User: Which surface does this minibinder cover on its target, a CNH domain-containing protein from flowering plants (Mesangiospermae)?

Target: MVHSAFDSFELLNGCPTKIEAIESYGSKLLLGCSDGSLRIYGPESSVSDRSLPSVQTPELRKEPYVLERTVNGFSKRPMVSMEVLGSRELLLSLSESIAFHRLPNLETIAVITKAKGANVYSWDDRRGFLCFARQKRVSIFRHDGGRGFVEVKEFGVPDTVKSMSWCGENICLGIRREYVILNSTNGALSDVFPSGRIAPPLVVSLPSGELLLGKVLTHLCS

Starting binder: MSILRVFRKEDRVILKLRDESGTLYLIEIVPEDDDVSRITILEVKENEDGTYTISLHEFEIVR

Structure prediction before any mutation:
Amino acid sequence: MVHSAFDSFELLNGCPTKIEAIESYGSKLLLGCSDGSLRIYGPESSVSDRSLPSVQTPELRKEPYVLERTVNGFSKRPMVSMEVLGSRELLLSLSESIAFHRLPNLETIAVITKAKGANVYSWDDRRGFLCFARQKRVSIFRHDGGRGFVEVKEFGVPDTVKSMSWCGENICLGIRREYVILNSTNGALSDVFPSGRIAPPLVVSLPSGELLLGKVLTHLCS
Amino acid sequence: MSILRVFRKEDRVILKLRDESGTLYLIEIVPEDDDVSRITILEVKENEDGTYTISLHEFEIVR
């Protein structure tokens, strides 16, 4: 049986441009817009001054949000996704390629040129490892703690990767109609099991080390 | 409905998805104890005038 307490609040209305990607950073909203801008909204109560909130502490507030900042020309192409890497005070953006930006000032510190055209990625925050796929290849980069991202490995895989997620030091890949485990050290592939007729395959790792695979999430798609 | 991304961040599961009308969702599932989870949903919806509204929905699931 499921018990729930429900609450709902309209944070903002009237944003004038299409929102392609959304992230939260502390109590703030980060909006990647179709016009190439990044827009930052914050709670009305916090407008006067701002220390950057701890990434692990404040939540979104149930109050009106106001536009605090617009960064025009943040991306040349519409943003596909963003991810706040709070332990490192970085924002990962995926548009034409993968880029990393310092929070809160949004200074771009790296662009992963090799990730141009990548369709999926996964970030392992504990180790500072990035993996991404394009075509039939998986590339692995490591963050050096500063501005540097260094290529560690690259492996060929049998087909286009539809989804990927770090699982410890391995990478779980959804390809064709299968989920496979890629050993990130030596490139060995092992089958986990077929994804069935449900496409595209979807994989995510849980804090417990378990994997969620697409069959569990299909009712959310329709 | 299309699932855009699913990933784990710390002790949270995060889902990003878009429904057939183009509404974008950011869903976070946060375990609070053994049998209670808090779910937050950011909903990004296009208004009739072409502007966008963002709403926050919160609920708990107890098993």

Advisor: It covers the exposed strand edge at the target's N-terminus, pairing its fifth strand with the backbone from target His3 to Cys15. It also covers a hydrophobic patch around target Ile22 and Leu29, and reaches the acidic target residues Glu23 and Glu83. All structures and outcomes here are a model's predictions, unverified by measurement.

Each step makes substitutions in the best binder so far, called the parent. Residues belong to the binder unless marked as the target's.

User: What comes of Arg5 to Trp with Leu42 to Phe? Arg5 rests against target Tyr121, and Leu42 against target Ile22, Leu29 and Leu60.

Advisor: Predicted affinity falls. Trp5 finds no lasting partner, Phe42 trades target Ile22 for Leu11, and Lys16 loses its polar links to the target. The larger rings may disturb the fit, though either could be responsible.

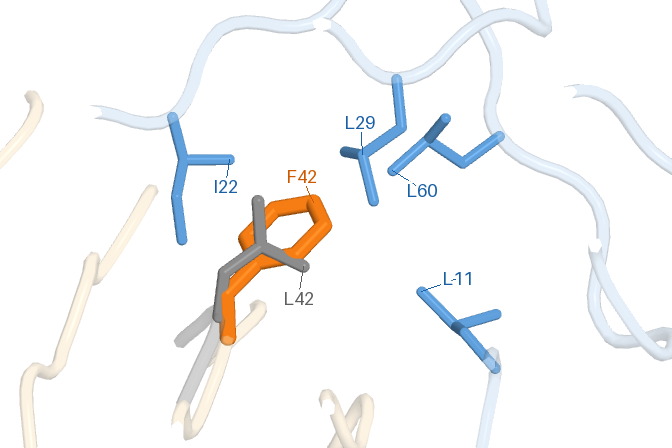
Leu42 to Phe, with the old side chain gray, the new one orange, and target Leu11, Ile22, Leu29 and Leu60 blue. Only one of the repeated predictions is pictured each time, with dashes for its possible hydrogen bonds; the text goes by what most predictions agree on, which may be fewer bonds.

User: In the fifth strand, Phe59 touches target Phe6 and Glu60 pairs with the backbone of target Ala5. What about Phe59 to Thr and Glu60 to Val?

Advisor: The pair is predicted to be harmless, with no gain. Thr59 still touches target Phe6, and both new residues hydrogen-bond to target Ser4. These branched side chains suit strands, which probably preserves the pairing.

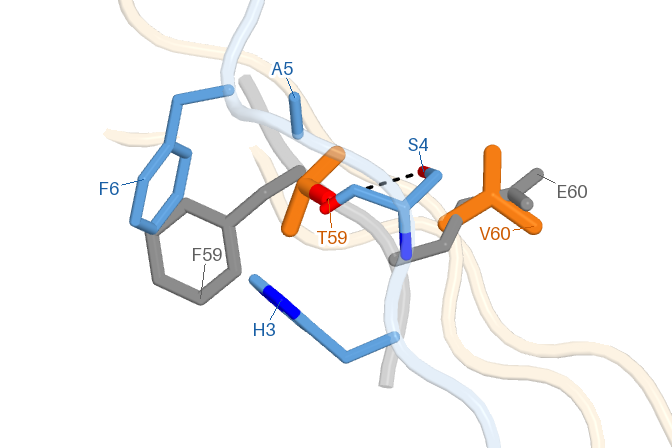
Phe59 to Thr and Glu60 to Val, beside target Ser4, Ala5 and Phe6.

User: And Ile3 to Val with Leu56 to Phe? Ile3 meets target Leu202, while Leu56 lies against target Leu11 and Leu60.

Advisor: Predicted affinity holds level. Val3 loses its contact, while Phe56 keeps the leucine's partners and adds target Lys62, suggesting room for a ring there.

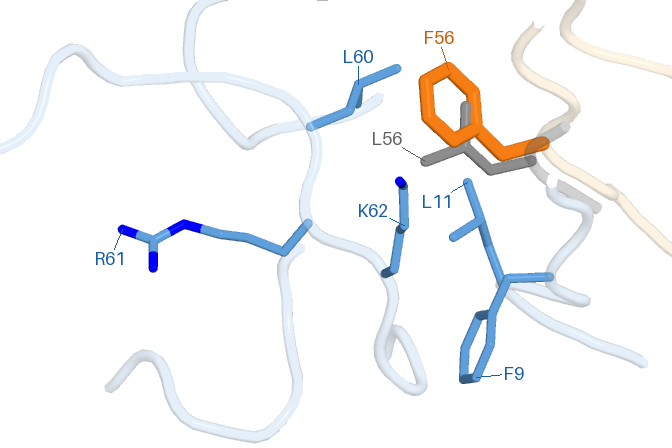
Leu56 to Phe among target Phe9, Leu11, Leu60 and Lys62.

User: Lys9 touches target Glu83 and hydrogen-bonds to the backbone of target Val84; Glu10, in a loop, grazes target Pro207. How do Lys9 to Asn and Glu10 to Leu fare?

Advisor: They are expected to reduce affinity. Asn9 only brushes the target, and Leu10 has no stable partner. Asparagine may be too short to keep the backbone bond, though its effect is not isolated.

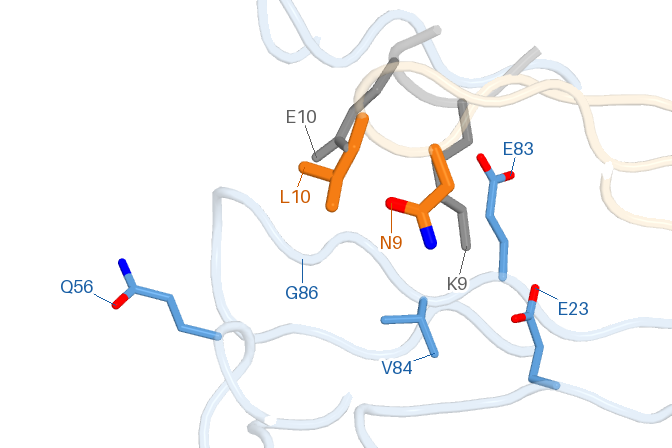
Lys9 to Asn and Glu10 to Leu, with target Glu83, Val84 and Gly86.

User: What about Phe7 to Ser and Tyr52 to Trp? Phe7, in the first strand, leans on target Glu83; Tyr52, in the fifth, covers target Thr17, Lys18 and Ile19.

Advisor: Predicted affinity rises, and this design becomes the parent. Trp52 keeps the backbone bonds to target Gly14 and Cys15 and lies on target Lys18 and Ile19, while Ser7 hardly reaches target Glu83. A broader ring may cover its patch better, or a small polar residue may suit the acidic neighbor.

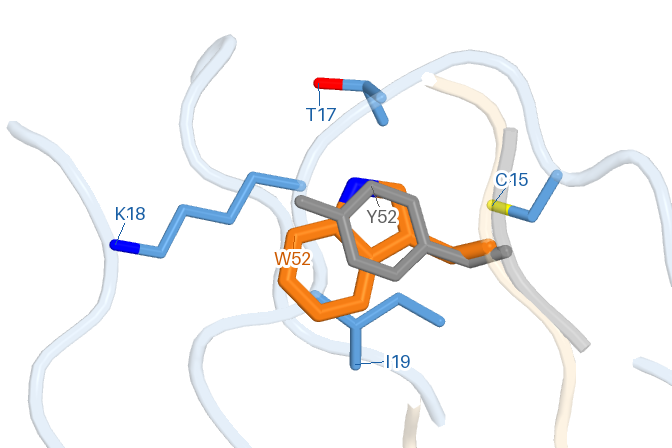
Tyr52 to Trp beside target Cys15, Thr17, Lys18 and Ile19.

User: Leu17, in the second strand, has no regular target partner, and Arg38, in the fourth, forms a salt bridge with target Glu59. What follows from Leu17 to Phe and Arg38 to Gly?

Advisor: The design is far less likely to bind, by the model. Neither new residue engages the target, and Lys9 loses a salt bridge to target Glu83. Flexible glycine may weaken the strand, or phenylalanine may crowd the binder's own fold.

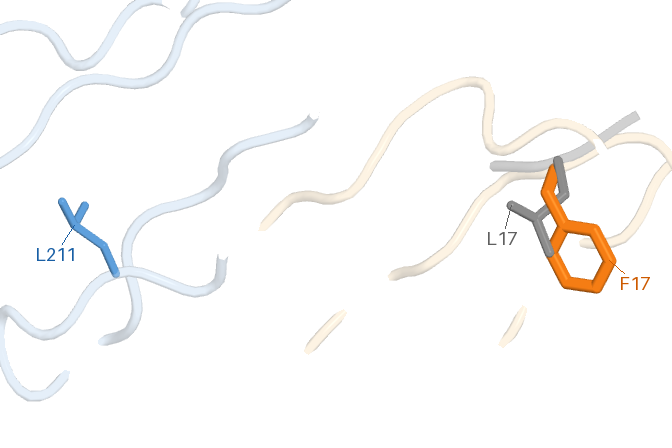
Leu17 to Phe, shown with target Leu211.

User: How about Tyr25 to Val with Ile54 to Leu? Tyr25 makes no consistent contact; Ile54 sits among target Leu12, Ile19, Ile22, Leu29 and Leu31.

Advisor: Predicted affinity falls sharply. The binder shifts, Leu54 touches only target Leu11 and Leu12, and Leu42 and Val44 lose hydrophobic contacts. Leucine branches farther from the backbone than isoleucine and may fit poorly here. Val25 has no target partner, but could affect the fold.

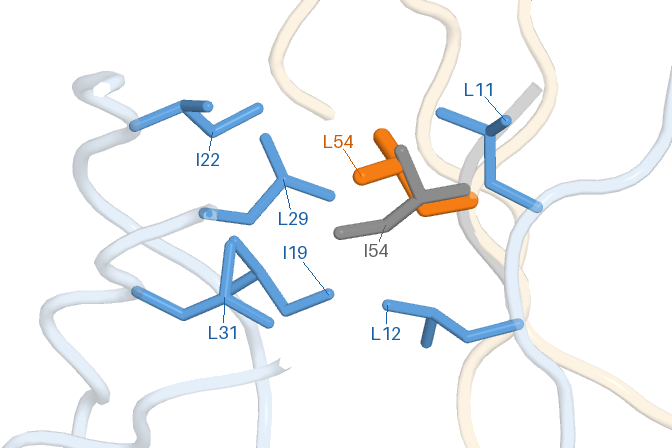
Ile54 to Leu among target Leu11, Leu12, Ile19, Ile22, Leu29 and Leu31.

User: Take Arg38 to Lys and Arg63 to Trp. Arg38 pairs with target Glu59, while the terminal Arg63 has no settled partner.

Advisor: Together they are predicted to be harmless. The salt bridge disappears and Trp63 meets target Met1, so that bridge may be dispensable, or offset by new contacts.

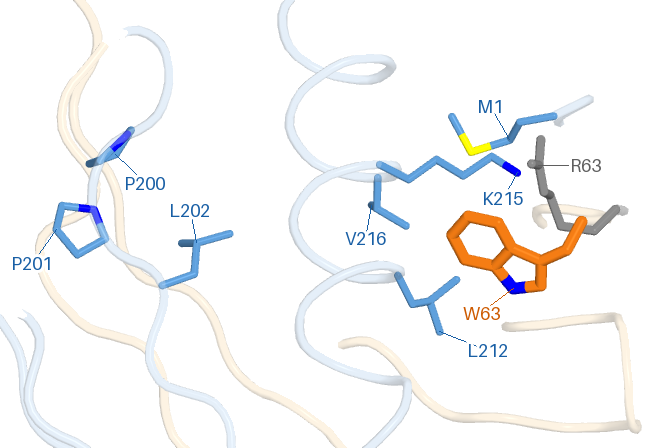
Arg63 to Trp, with target Met1, Pro200, Leu202 and Val216.

User: What of Arg5 to Thr with Ile54 to Val? Arg5 hydrogen-bonds to the backbone of target Tyr121, and Ile54 fills the hydrophobic patch.

Advisor: Expected affinity stays about the same. Thr5 loses contact, while Val54 retains the backbone pairing and touches target Leu12 and Ile22. Valine branches where isoleucine does, which may explain the tolerance.

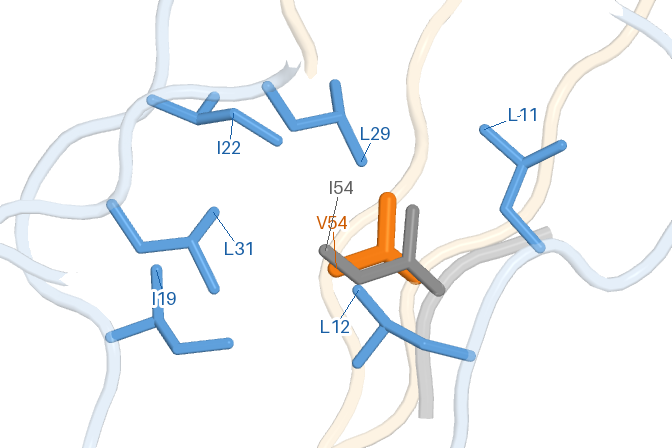
Ile54 to Val, with target Leu12, Ile19, Ile22 and Leu29.

User: Lys16, in the second strand, bonds to target Glu23 and the backbone of target Met82; Leu26, in the third, touches target Ile22 and Glu23. What do Lys16 to Leu and Leu26 to Val do?

Advisor: This step is predicted to be harmful. Leu16 loses those bonds, Val26 merely skims target Ile22, and packing by Leu42 and Leu56 thins. Withdrawing both side chains from target Glu23 may leave it poorly partnered.

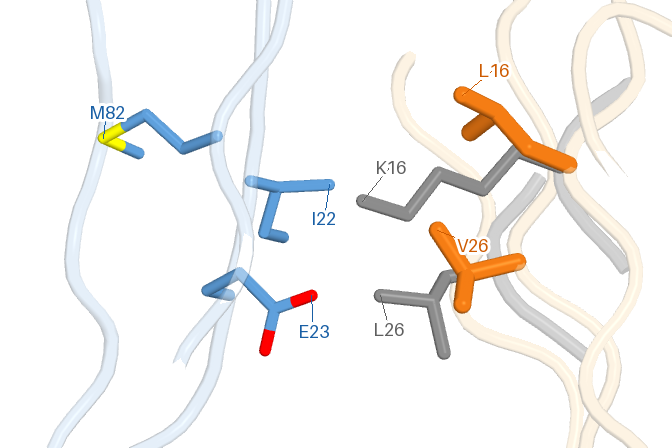
Lys16 to Leu and Leu26 to Val, near target Ile22, Glu23 and Met82.

User: And Glu58 to Ile with Arg63 to His? Glu58 forms a salt bridge with target Lys62 but lies near target Asp7 and Glu59. Arg63 is unengaged.

Advisor: The design is about as likely to bind, by the model. Ile58 keeps the backbone pairing and still touches target Lys62; His63 reaches target Ser208. Relief from like charges may balance the lost attraction.

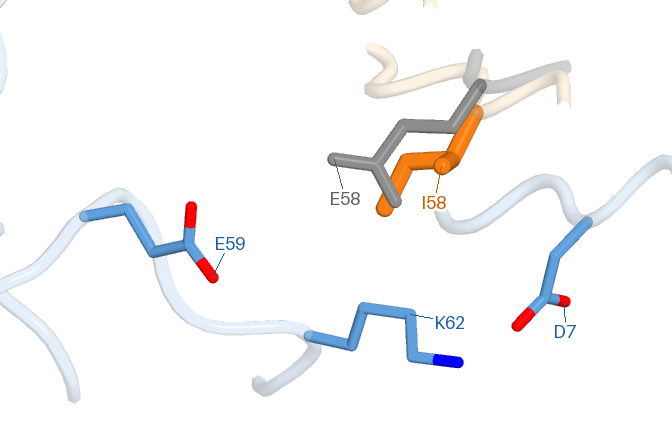
Glu58 to Ile beside target Asp7, Glu59 and Lys62.

User: Suppose Arg38 to Lys comes with Glu60 to Gln. Arg38 bridges to target Glu59, and Glu60 only grazes target His3, Ser4 and Ala5.

Advisor: Predicted affinity is essentially unchanged. Lys38 keeps the bridge this time, and Gln60 hydrogen-bonds to target Ser4 and Ala5. Bonds near the strand's end may add little because water competes for them.

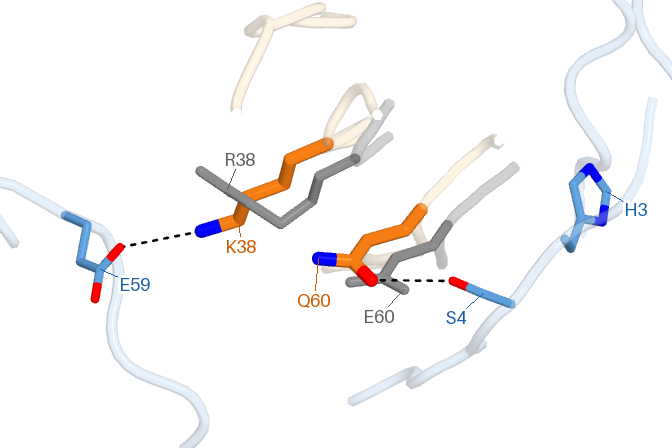
Glu60 to Gln and Arg38 to Lys, with target His3, Ser4 and Glu59.

User: What about Leu15 to Met with Lys16 to Leu? Leu15 contacts target Leu213, and Lys16 holds target Glu23 and Met82.

Advisor: The combination is predicted to be harmless. Both new side chains make only glancing contact, but Arg5 now forms salt bridges with target Glu23 and Glu83, plausibly standing in for the lysine.

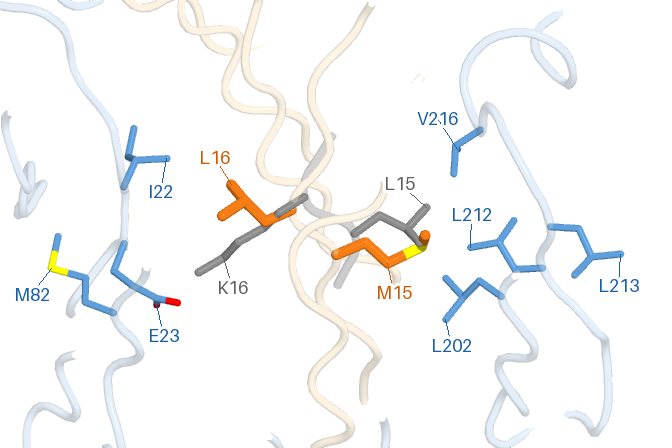
Leu15 to Met and Lys16 to Leu, with target Ile22, Glu23, Met82, Leu213 and Val216.

User: How does Lys16 to Asn fare with Ile54 to Val? Lys16 has those same polar partners, and Ile54 reaches across the patch around target Ile22.

Advisor: This step is expected to enhance affinity, and both substitutions pass into the parent. Asn16 brushes target Ser81, Val54 rests on target Leu12 and Ile22, and Arg5 bridges to target Glu23 and Glu83. A small polar neighbor may suit that arginine arrangement. However, both the arrangement and Val54 appear in earlier steps without a gain, so the contacts do not fully explain it.

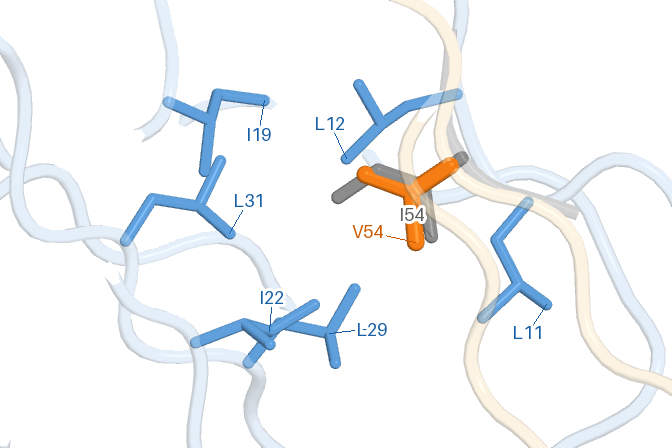
Ile54 to Val amid target Leu11, Leu12, Ile22 and Leu31.

User: In this parent, neither Ile3 in the first strand nor Val13 in the second reliably touches the target. What happens with Ile3 to Gln and Val13 to Ile?

Advisor: Binding becomes less likely, by the model. Neither new residue engages the target, but Arg5 gives up target Glu23 for target Tyr121. The effect may be indirect, through the binder's sheet.

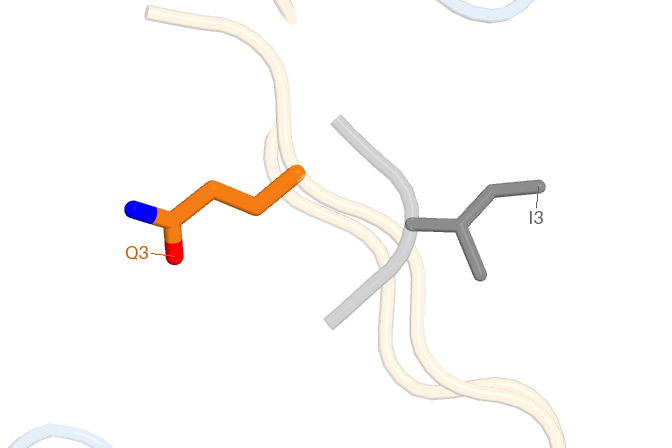
Ile3 to Gln, with no target residue near enough to draw.

User: And Lys9 to Tyr with Glu58 to Ile? Lys9 bonds to target Glu83 and Val84, and Glu58 to target Asp7 and Lys62.

Advisor: Predicted affinity barely moves. Tyr9 hydrogen-bonds to both of the lysine's partners and touches target Asp125, while Ile58 keeps the backbone pairing without the salt bridge. Reach and hydrogen bonding may matter more than charge at position 9.

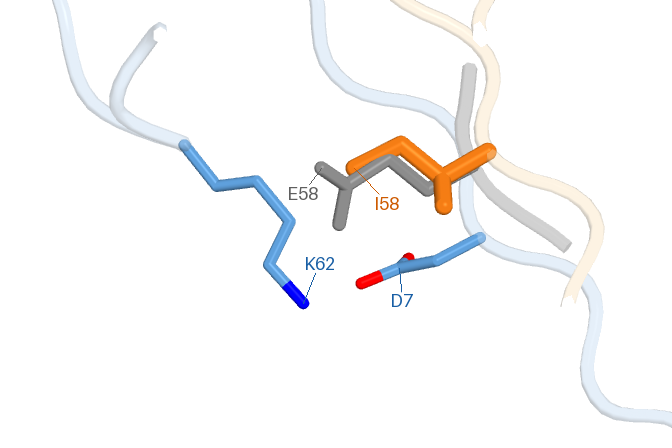
Glu58 to Ile next to target Asp7 and Lys62.

User: Leu26 lies against target Ile22 and Glu23, while Ser55 skims target Phe9, Glu10 and Leu11. What about Leu26 to Lys and Ser55 to Thr?

Advisor: They are expected to leave affinity much as it is. Lys26 forms a salt bridge with target Glu23, and Thr55 meets target Glu10. The charge pair may compensate for reduced packing against target Ile22.

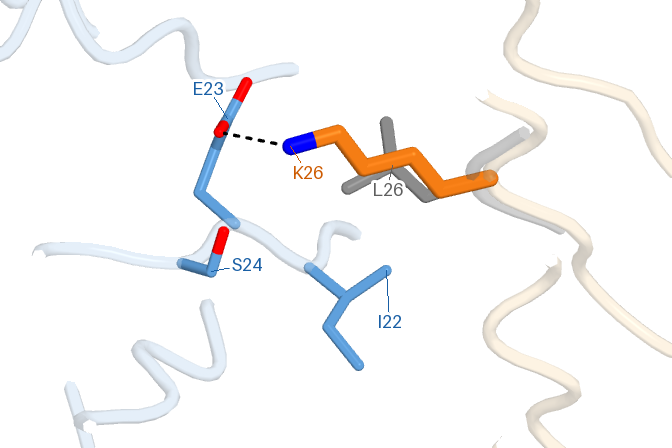
Leu26 to Lys beside target Ile22, Glu23 and Ser24.

User: What of Ser7 to Ala with Leu56 to Ile? Ser7 hydrogen-bonds to target Glu83, and Leu56 contacts target Leu11 and Leu60.

Advisor: The pair is predicted to be harmless, and the parent stays. Ala7 loses the hydrogen bond, while Ile56 keeps the leucine's contacts and also leans on target Phe9. The serine's hydroxyl therefore seems dispensable here.

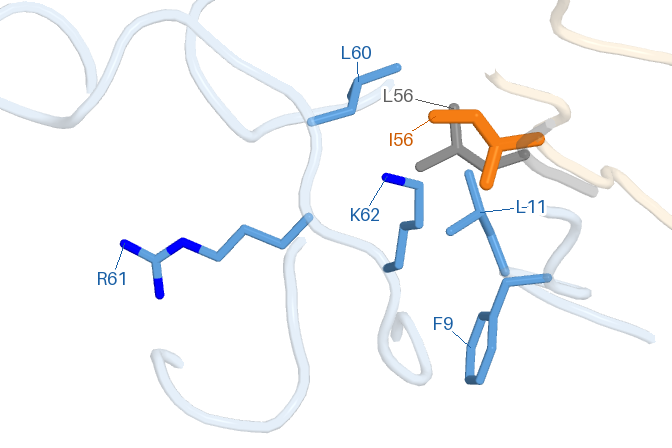
Leu56 to Ile among target Phe9, Leu11 and Leu60.

User: Which design is best overall, and what does this target want from a binder?

Advisor: The best by prediction carries Phe7 to Ser, Lys16 to Asn, Tyr52 to Trp and Ile54 to Val, and its interface is modelled with confidence.

Final binder: MSILRVSRKEDRVILNLRDESGTLYLIEIVPEDDDVSRITILEVKENEDGTWTVSLHEFEIVR

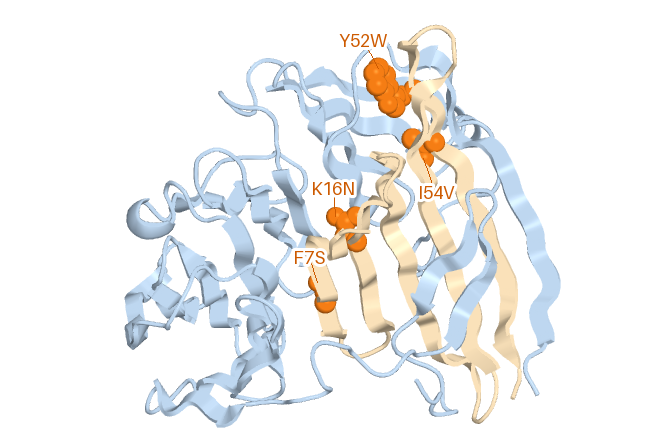
The final complex, with the target pale blue, the binder pale orange and the substituted side chains as orange spheres.

The predictions favor a strand paired along the target's N-terminal edge, anchored by hydrophobic side chains. These are an aromatic ring at binder position 52, valine or isoleucine at 54, and leucine, isoleucine or phenylalanine at 56. Leu24, Leu42 and Val44 complete the cover around target Ile22.

Facing target Glu23 and Glu83, they favor a positive charge, supplied here by Arg5, with small residues at binder positions 7 and 16 and a long hydrogen-bond donor at 9. Positions 58 to 60 and 63 tolerate change without clear benefit.

They disfavor, most strongly, Leu54 with Val25 and Gly38 with Phe17. Other things to avoid are bulky rings at both 5 and 42, Asn9 with Leu10, Leu16 with Val26, and Gln3 with Ile13. Because the substitutions come in pairs, each warning applies most securely to the combination.